Substitutions in a nanobody against a bacterial EFTu-like domain

The binder covered a surface of β-strands and adjoining loops on a bacterial translation elongation factor EFTu-like domain-containing protein. This surface mixed exposed hydrophobic side chains with threonines, histidines and glutamates.

Target sequence: MAERPVGTVTHYFGKPQVGIVALSGRVATGDTLRFLGHGADFRQTVKSMQLDHVGIDTASTGTEVGIRVNKRVREGTTVYRVTAGSQGWFGKLKALFLSE

Starting nanobody: EVQLLESGGGEVQPGGSLRLSCAASGFTFSRSTMSWYRQAPGKQREWVSTIFKSGEAVYAESVKGRFTISRDNAKNTLYLQMSSLRAEDTAVYYCAKLVIRDDPDSDVPDWSHYWGQGTLVTVKP

Here is the predicted structure of the unmutated complex.
């Protein structure tokens, strides 16, 4: 499993359970994220993202986005995008195809 | 009521420096996370930097190493020290505070920013 830093939590709103994440990398709905630090260590899929009251499917560096989180996060929690690296399903298919 | 007033913008040469200030009132500044955003002509407003109540700061990649966010809680003032300025840094810079709107009857989060009026930074060609 590969983990690439993609942002940092800048705010957490406990009632709606929304973490605001300032992005340093690309994130899309369906991505698996790991929230690590300041008491958090968990993974979840991005089911939705919101910016300025508008749902969005992708976001990149230079934005803060709201992400509903399953567990509490705090200011400064680091966000990683989790991928299977060279052993992911794309990587496994490509490796099998090219190993011939 | 939350009020944010930016100042310190102006014209500079490439490689120059400016210090922006944001006077804040209407909330407990020392317990608030504060941010800078900027908006270049014809572009969407973009996040620049955030400083937490602890004093820890995070930066957009495009400004890391060149900009420093800081705060003075005794003066309720947020700062952005900008150096090594480039033409692409030309923008209106906004002081920002995130807030969630109070709606006890809704499960859908409704969050937004309080913004200042902005201060223009122009980096000459």
């Amino acid at each position: 499993m590969a983990e690439r830093p993609v942002g940092t939590v800048t705010h957490y709103f406990g009632k709606p359970q929304v973490g605001i994440v300032a992005l340093s990398g690309r994130v899309a709905t369906g991505d698996t994220l790991r929230f690590l630090g300041h008491g958090a260590d968990f993974r979840q899929t991005v089911k939705s993202m919101q910016l300025d009251h508008v749902g969005i499917d992708t976001a990149s560096t230079g934005t803060e986005v709201g992400i509903r989180v399953n567990k509490r996060v705090r200011e400064g929690t680091t966000v990683y995008r989790v991928t299977a690296g060279s052993q992911g399903w794309f990587g496994k298919l490509k490796a099998l195809f090219l190993s011939e | 009521e939350v009020q944010l007033l930016e100042s310190g913008g102006g014209e500079v040469q490439p490689g120059g420096s400016l210090r922006l200030s944001c006077a804040a009132s209407g909330f407990t500044f020392s317990r608030s996370t504060m941010s800078w955003y900027r908006q270049a002509p014809g572009k969407q407003r973009e996040w620049v930097s955030t400083i937490f109540k602890s004093g820890e700061a995070v930066y957009a990649e495009s400004v890391k190493g060149r900009f420093t966010i800081s705060r003075d809680n005794a003066k309720n003032t947020l700062y952005l020290q900008m150096s090594s300025l480039r033409a692409e840094d030309t923008a209106v810079y906004y002081c920002a505070k995130l807030v969630i709107r109070d709606d006890p009857d809704s499960d859908v989060p409704d969050w937004s920013h309080y913004w200042g009026q902005g201060t223009l930074v122009t980096v000459k060609p």

All structures and binding changes were computed, and none was checked by experiment. Numbering is sequential along each chain, and residues are the binder's unless assigned to the target. Each mutant was built on and compared with the reference, the best design up to that point.

1. In the S35→Y, L98→R mutant, the predicted interaction was greatly strengthened. In CDR1, Y35 packed and hydrogen-bonded against target E64, which serine had only grazed. In CDR3, R98 kept leucine's contact with target H11 and traded target I20 for a salt bridge to target E75 and a hydrogen bond to the target T10 backbone. Longer polar side chains probably suited this acidic patch, although the pose shifted and neither substitution was isolated. This became the reference.

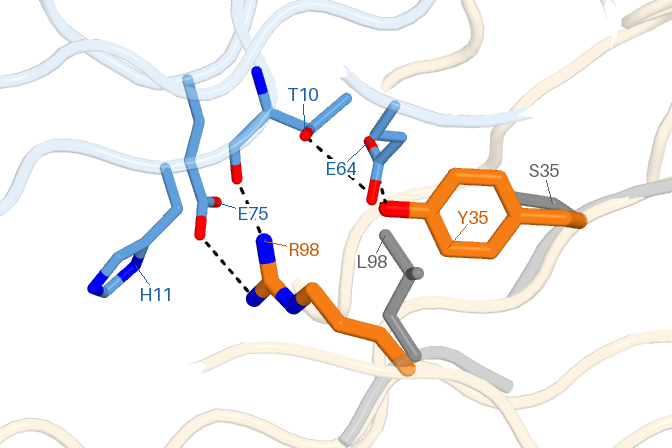
S35→Y and L98→R (old side chains gray, new orange) with target T10, H11, E64 and E75 (blue), the old binder overlaid on the new pose. Throughout, dashed lines are the polar contacts of just the one model drawn; the discussion ignores those that don't recur across predictions.

2. The binder carrying T33→N and D102→M was predicted to fall far short of the reference. N33 in CDR1 turned a marginal contact with target E75 into a hydrogen bond, and M102 in CDR3 newly reached target F13. However, Y35 lost its hold on target E64, which may have outweighed those gains.

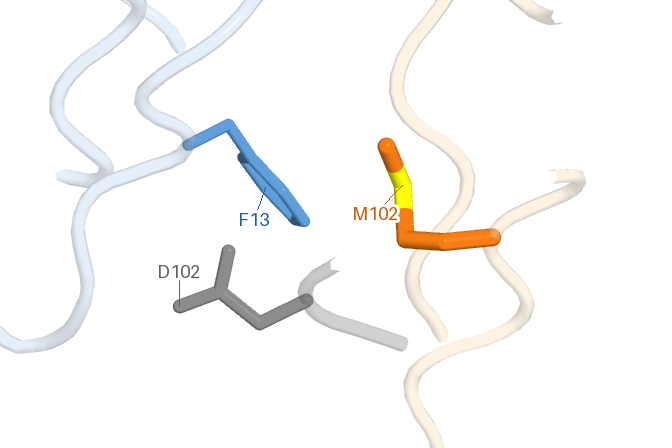
D102→M with target F13.

3. With D102→I applied, modelled binding was reduced. Neither side chain touched the target steadily. P109 lost its packing on target V18, but the contacts offered no direct explanation.

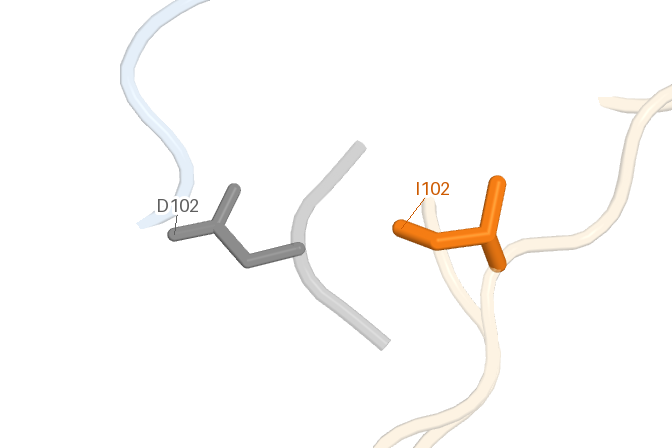
The D102→I site.

4. After R101→L and H113→K in CDR3, the binder was expected to bind much less readily. Position 101 had no steady contact either way. K113 replaced histidine's hydrogen bond and packing on target E64 with a salt bridge. Meanwhile, R98 lost its bridge to target E75 and D102 approached that glutamate, possibly adding repulsion.

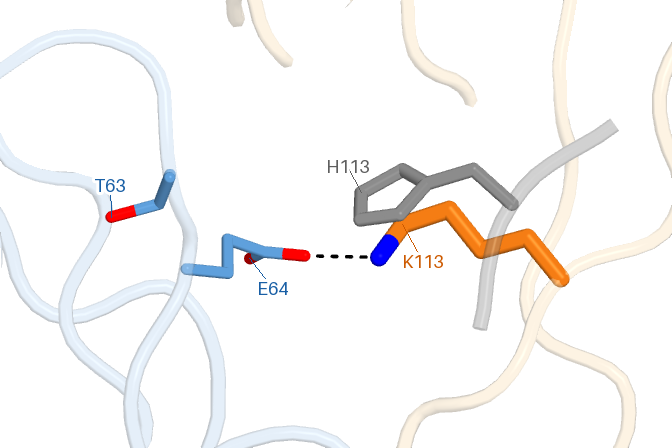
H113→K with target T63 and E64.

5. Introduced together, D102→L, D107→Q and D110→Y severely impaired predicted binding. L102 gained packing on target F13 and P16, while positions 107 and 110 still lay against target K15 and H53, respectively. Stripping three negative charges from CDR3, or losing the bridge from R98 to target E75, may have been responsible.

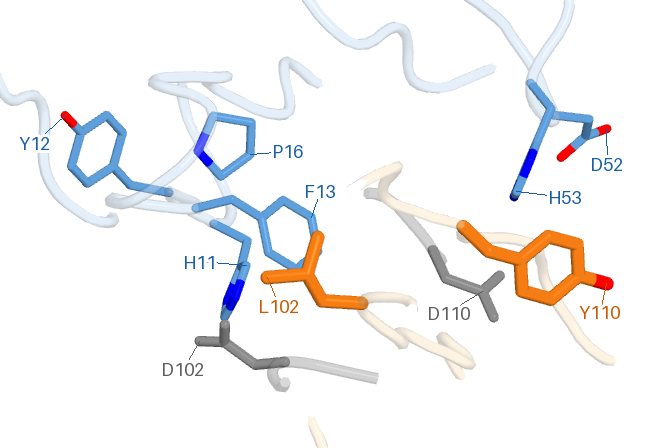
D110→Y and D102→L with target F13, P16 and H53.

6. With R101→L, D102→W and W111→Q in place, computed binding was far worse, and no reliable pose emerged. Positions 101 and 102 had lacked steady contacts, whereas W111 in CDR3 had covered target I20, Q50, E64, V65 and G66 and hydrogen-bonded to the target E64 backbone. Losing that broad ring was a plausible cause.

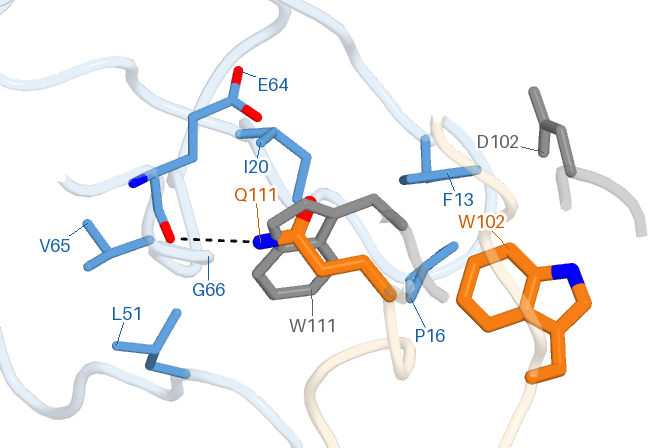
W111→Q and D102→W with target F13, P16, I20 and E64.

7. In the D110→S mutant, the predicted interaction was roughly preserved. Aspartate had packed on target H53, which serine only brushed. A new hydrogen bond from D103 to that histidine may have compensated. The reference stayed unchanged.

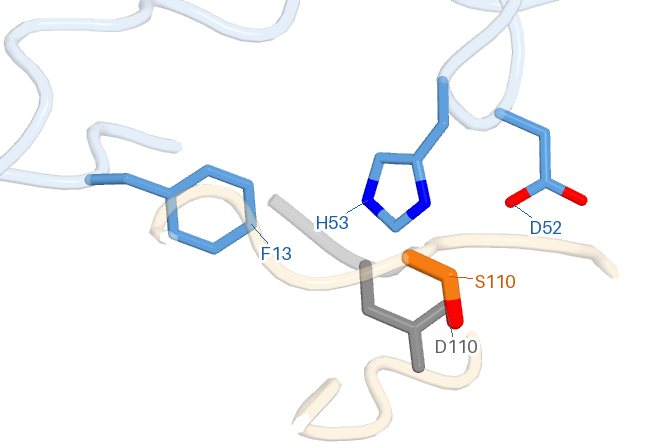
D110→S with target F13, D52 and H53.

8. The binder carrying P104→D outperformed the reference in predicted binding. This CDR3 proline had made no steady contact, and aspartate only skimmed target K15, while R98 gained a further hydrogen bond to target T10. Attraction to the lysine or a freer loop backbone might have helped, but the contacts did not settle it. D104 was carried forward.

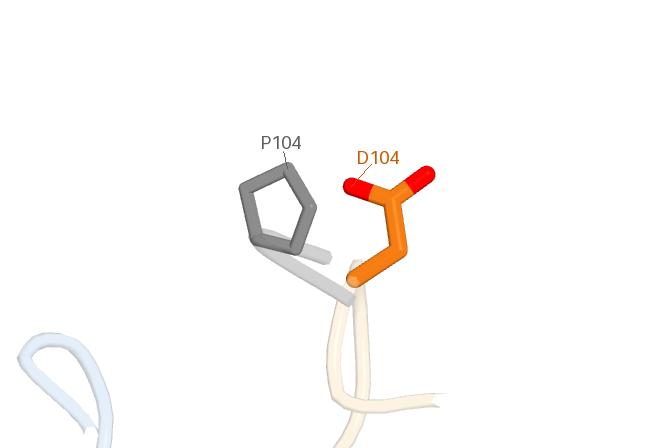
The P104→D site.

9. With R98→M and W111→L applied, modelled binding was sharply reduced, and the binder could not be placed with confidence. Methionine could not reproduce arginine's polar bonds to target T10 and E75, and leucine offered target I20 and its neighbours less surface than tryptophan. Either loss could have mattered.

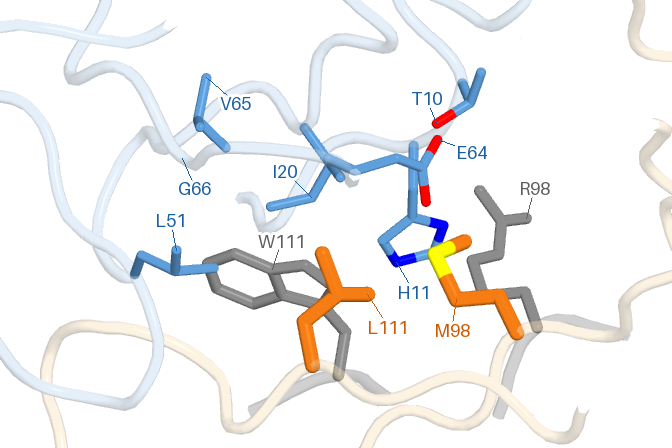
W111→L and R98→M on the reference pose, with target T10, H11, I20 and E64.

10. After Y35→S, V108→E and H113→Y, the binder was expected to bind less readily. S35 gave up tyrosine's contacts with target E64, and Y113 hydrogen-bonded to that glutamate without histidine's packing. Position 108 remained at the fringe of target H53. Framework R45 also lost its hydrogen bonds to the target G62 backbone, perhaps loosening that edge of the interface.

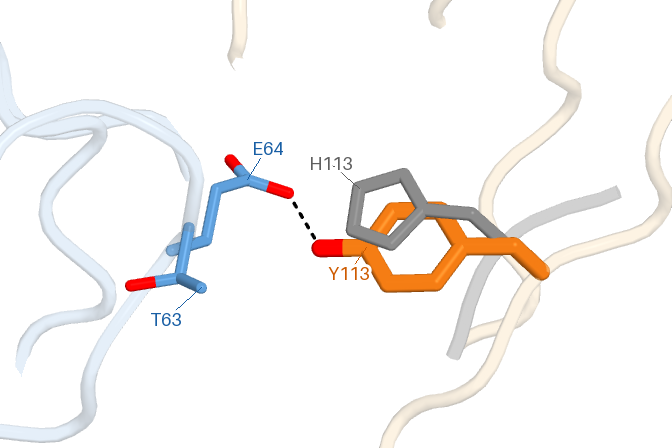
H113→Y with target T63 and E64.

11. Introducing Y35→L and F52→R greatly impaired predicted binding and left the pose uncertain. Leucine lacked tyrosine's hydroxyl for bonding to target E64. In CDR2, F52 had rested on target T10, E75 and G76, where a flexible arginine may have fitted poorly despite the nearby negative charge.

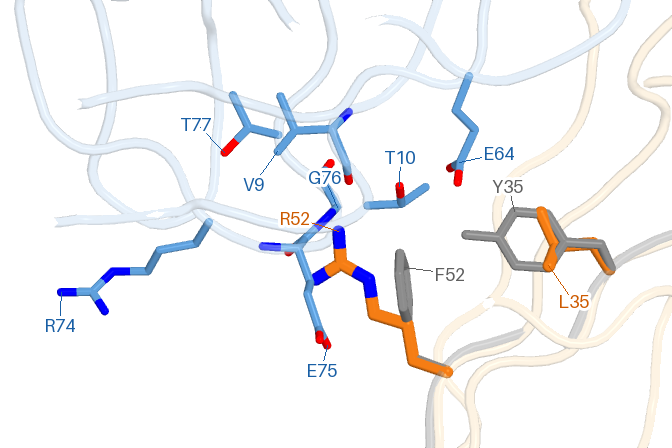
F52→R and Y35→L on the reference pose, with target T10, E64, E75 and G76.

12. With V58→T, S106→W and P109→K in place, computed binding was far worse, without a dependable pose. V58 in CDR2 had packed on target T8, and S106 in CDR3 had only grazed target K15 and P16. P109 had sat against target F13, P16, V18 and Q50, a largely nonpolar patch that probably disfavored lysine's charge.

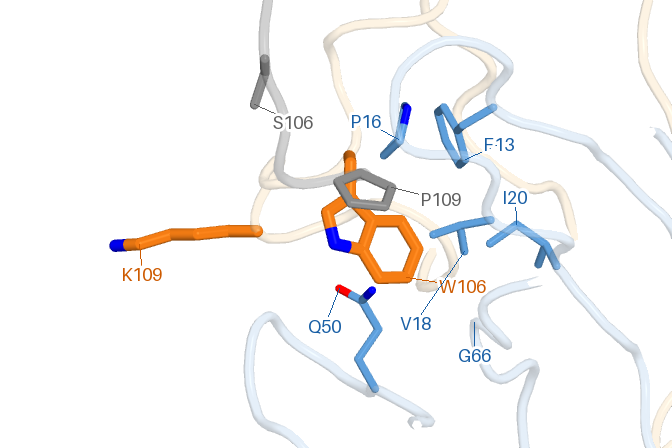
S106→W and P109→K on the reference pose, with target F13, P16, V18 and Q50.

13. In the Y35→S, I100→L, P109→Y mutant, the predicted interaction was strengthened. Y109 kept all of proline's partners and added a hydrogen bond to target Q50, suggesting that a ring with a polar tip suited the patch. L100 retained target H11 but released target F13. S35 let go of target E64, and R98 moved its salt bridge there from target E75. No substitution was isolated, and all three were carried forward.

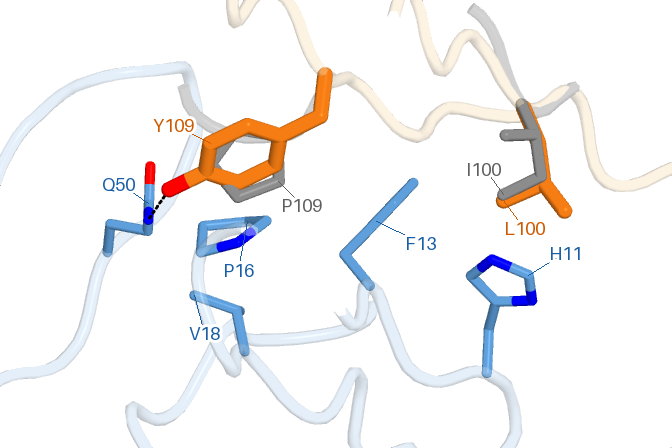
P109→Y and I100→L with target H11, F13, P16, V18 and Q50.

14. The binder carrying F52→M, D104→Q and D110→Y fell far below the reference in predicted binding. M52 kept target T10 and E75 but lost target G76. Q104 no longer brushed target K15, and Y110 packed on target H53 without aspartate's hydrogen bond. The pose also shifted, obscuring which loss mattered most.

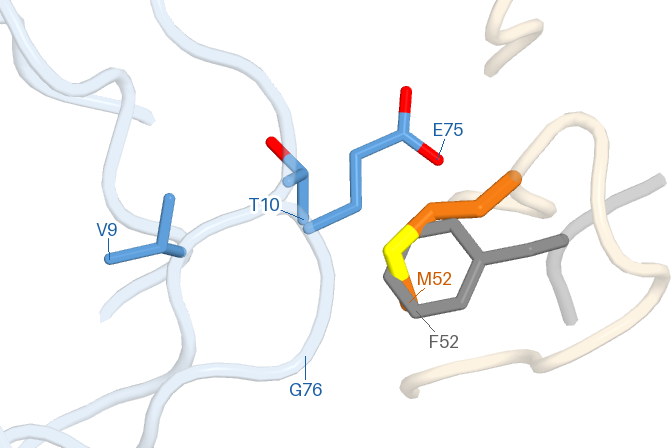
F52→M with target T10, E75 and G76.

15. With D110→T and W111→M applied, modelled binding was greatly reduced. T110 packed on target H53 but no longer hydrogen-bonded to it. M111 held only target I20 and E64, losing target F13, Q50, V65 and G66 along with the backbone hydrogen bond. Since serine had earlier been tolerated at 110, the missing tryptophan was the likelier cause.

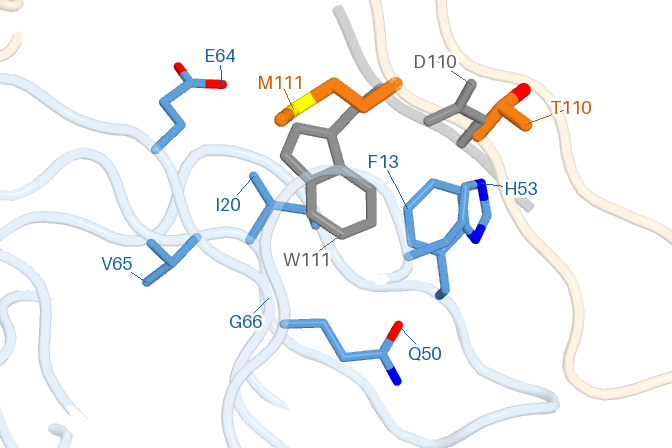
W111→M and D110→T with target F13, I20, H53 and E64.

16. After F52→R, R98→L and W111→L, the binder was expected to bind far less readily, and no trustworthy pose was found. The aromatic rings that had covered target G76 and I20 were gone, as was the arginine linking target T10 and E64. Their separate costs could not be resolved.

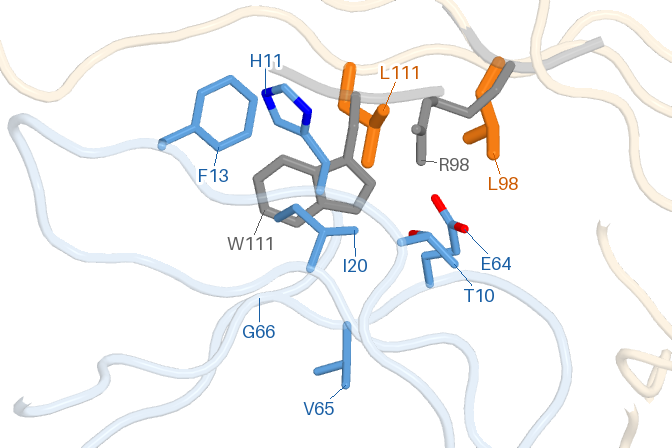
W111→L and R98→L on the reference pose, with target T10, F13, I20 and E64.

17. Introduced together, R98→S, D107→T and D110→W severely impaired predicted binding, leaving the pose unresolved. Serine was probably too short to replace arginine at target T10 and E64. The other substitutions removed aspartates that had formed a salt bridge with target K15 and a hydrogen bond with target H53.

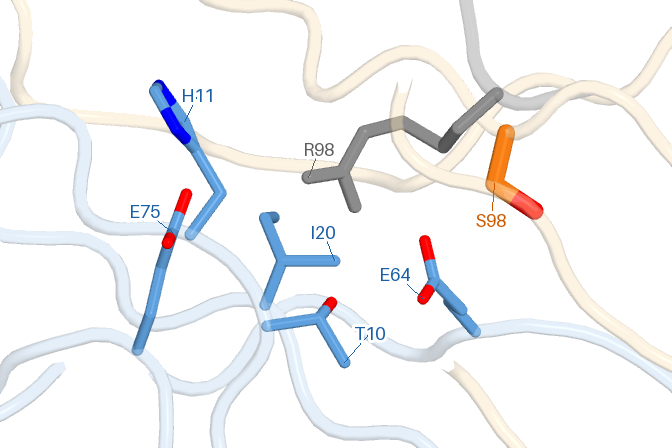
R98→S on the reference pose, with target T10, E64 and E75.

18. With F52→L and D104→E in place, computed binding was far worse. Like methionine before it, L52 kept target T10 and E75 but lost target G76, and framework contacts rearranged. E104 preserved the charge and the glancing contact with target K15, so the lost ring seemed the likelier cause.

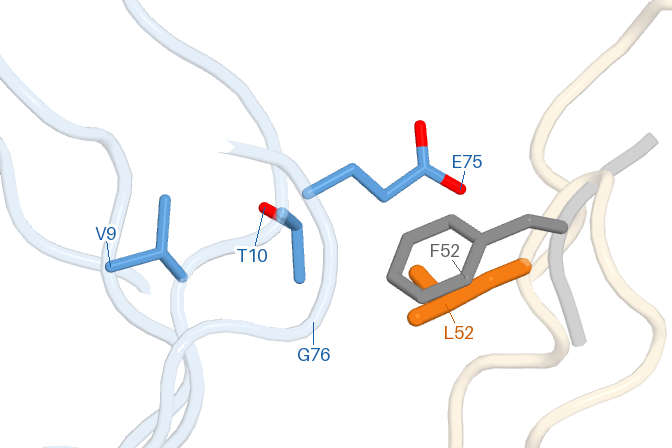
F52→L with target T10, E75 and G76.

Mutant 13 was the best design overall, with a confidently modelled interface and far better predicted binding than the start. It carried L98→R, I100→L, P104→D and P109→Y, with position 35 back at serine.

Final sequence: EVQLLESGGGEVQPGGSLRLSCAASGFTFSRSTMSWYRQAPGKQREWVSTIFKSGEAVYAESVKGRFTISRDNAKNTLYLQMSSLRAEDTAVYYCAKRVLRDDDDSDVYDWSHYWGQGTLVTVKP

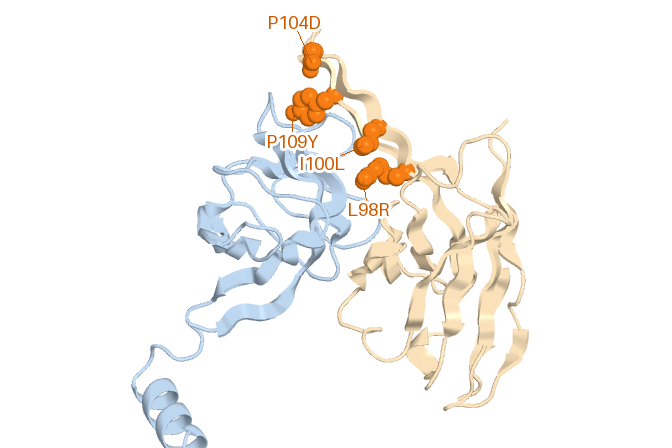
The final complex, with the target pale blue, the binder pale orange and side chains differing from the start as orange spheres.

For this target, the predictions favored aromatic packing combined with a well-placed positive charge: F52 over target T10, E75 and G76; Y109 on target F13, P16, V18 and Q50; W111 across target I20 and E64 through G66; and R98 joining target T10 to a neighbouring glutamate. Support for each came from combined substitutions. Only aspartate at 104 improved predicted binding on its own. Framework Y37 and Q44 through W47 held the target's S60–T63 loop in the final model, though they were never varied. Tyrosine at 35 was not essential, and position 110 tolerated serine.

The predictions disfavored every mutant that replaced F52, R98 or W111, and the one placing lysine at 109. They also disfavored every mutant with a hydrophobic residue in place of D102, even when it added packing against the target.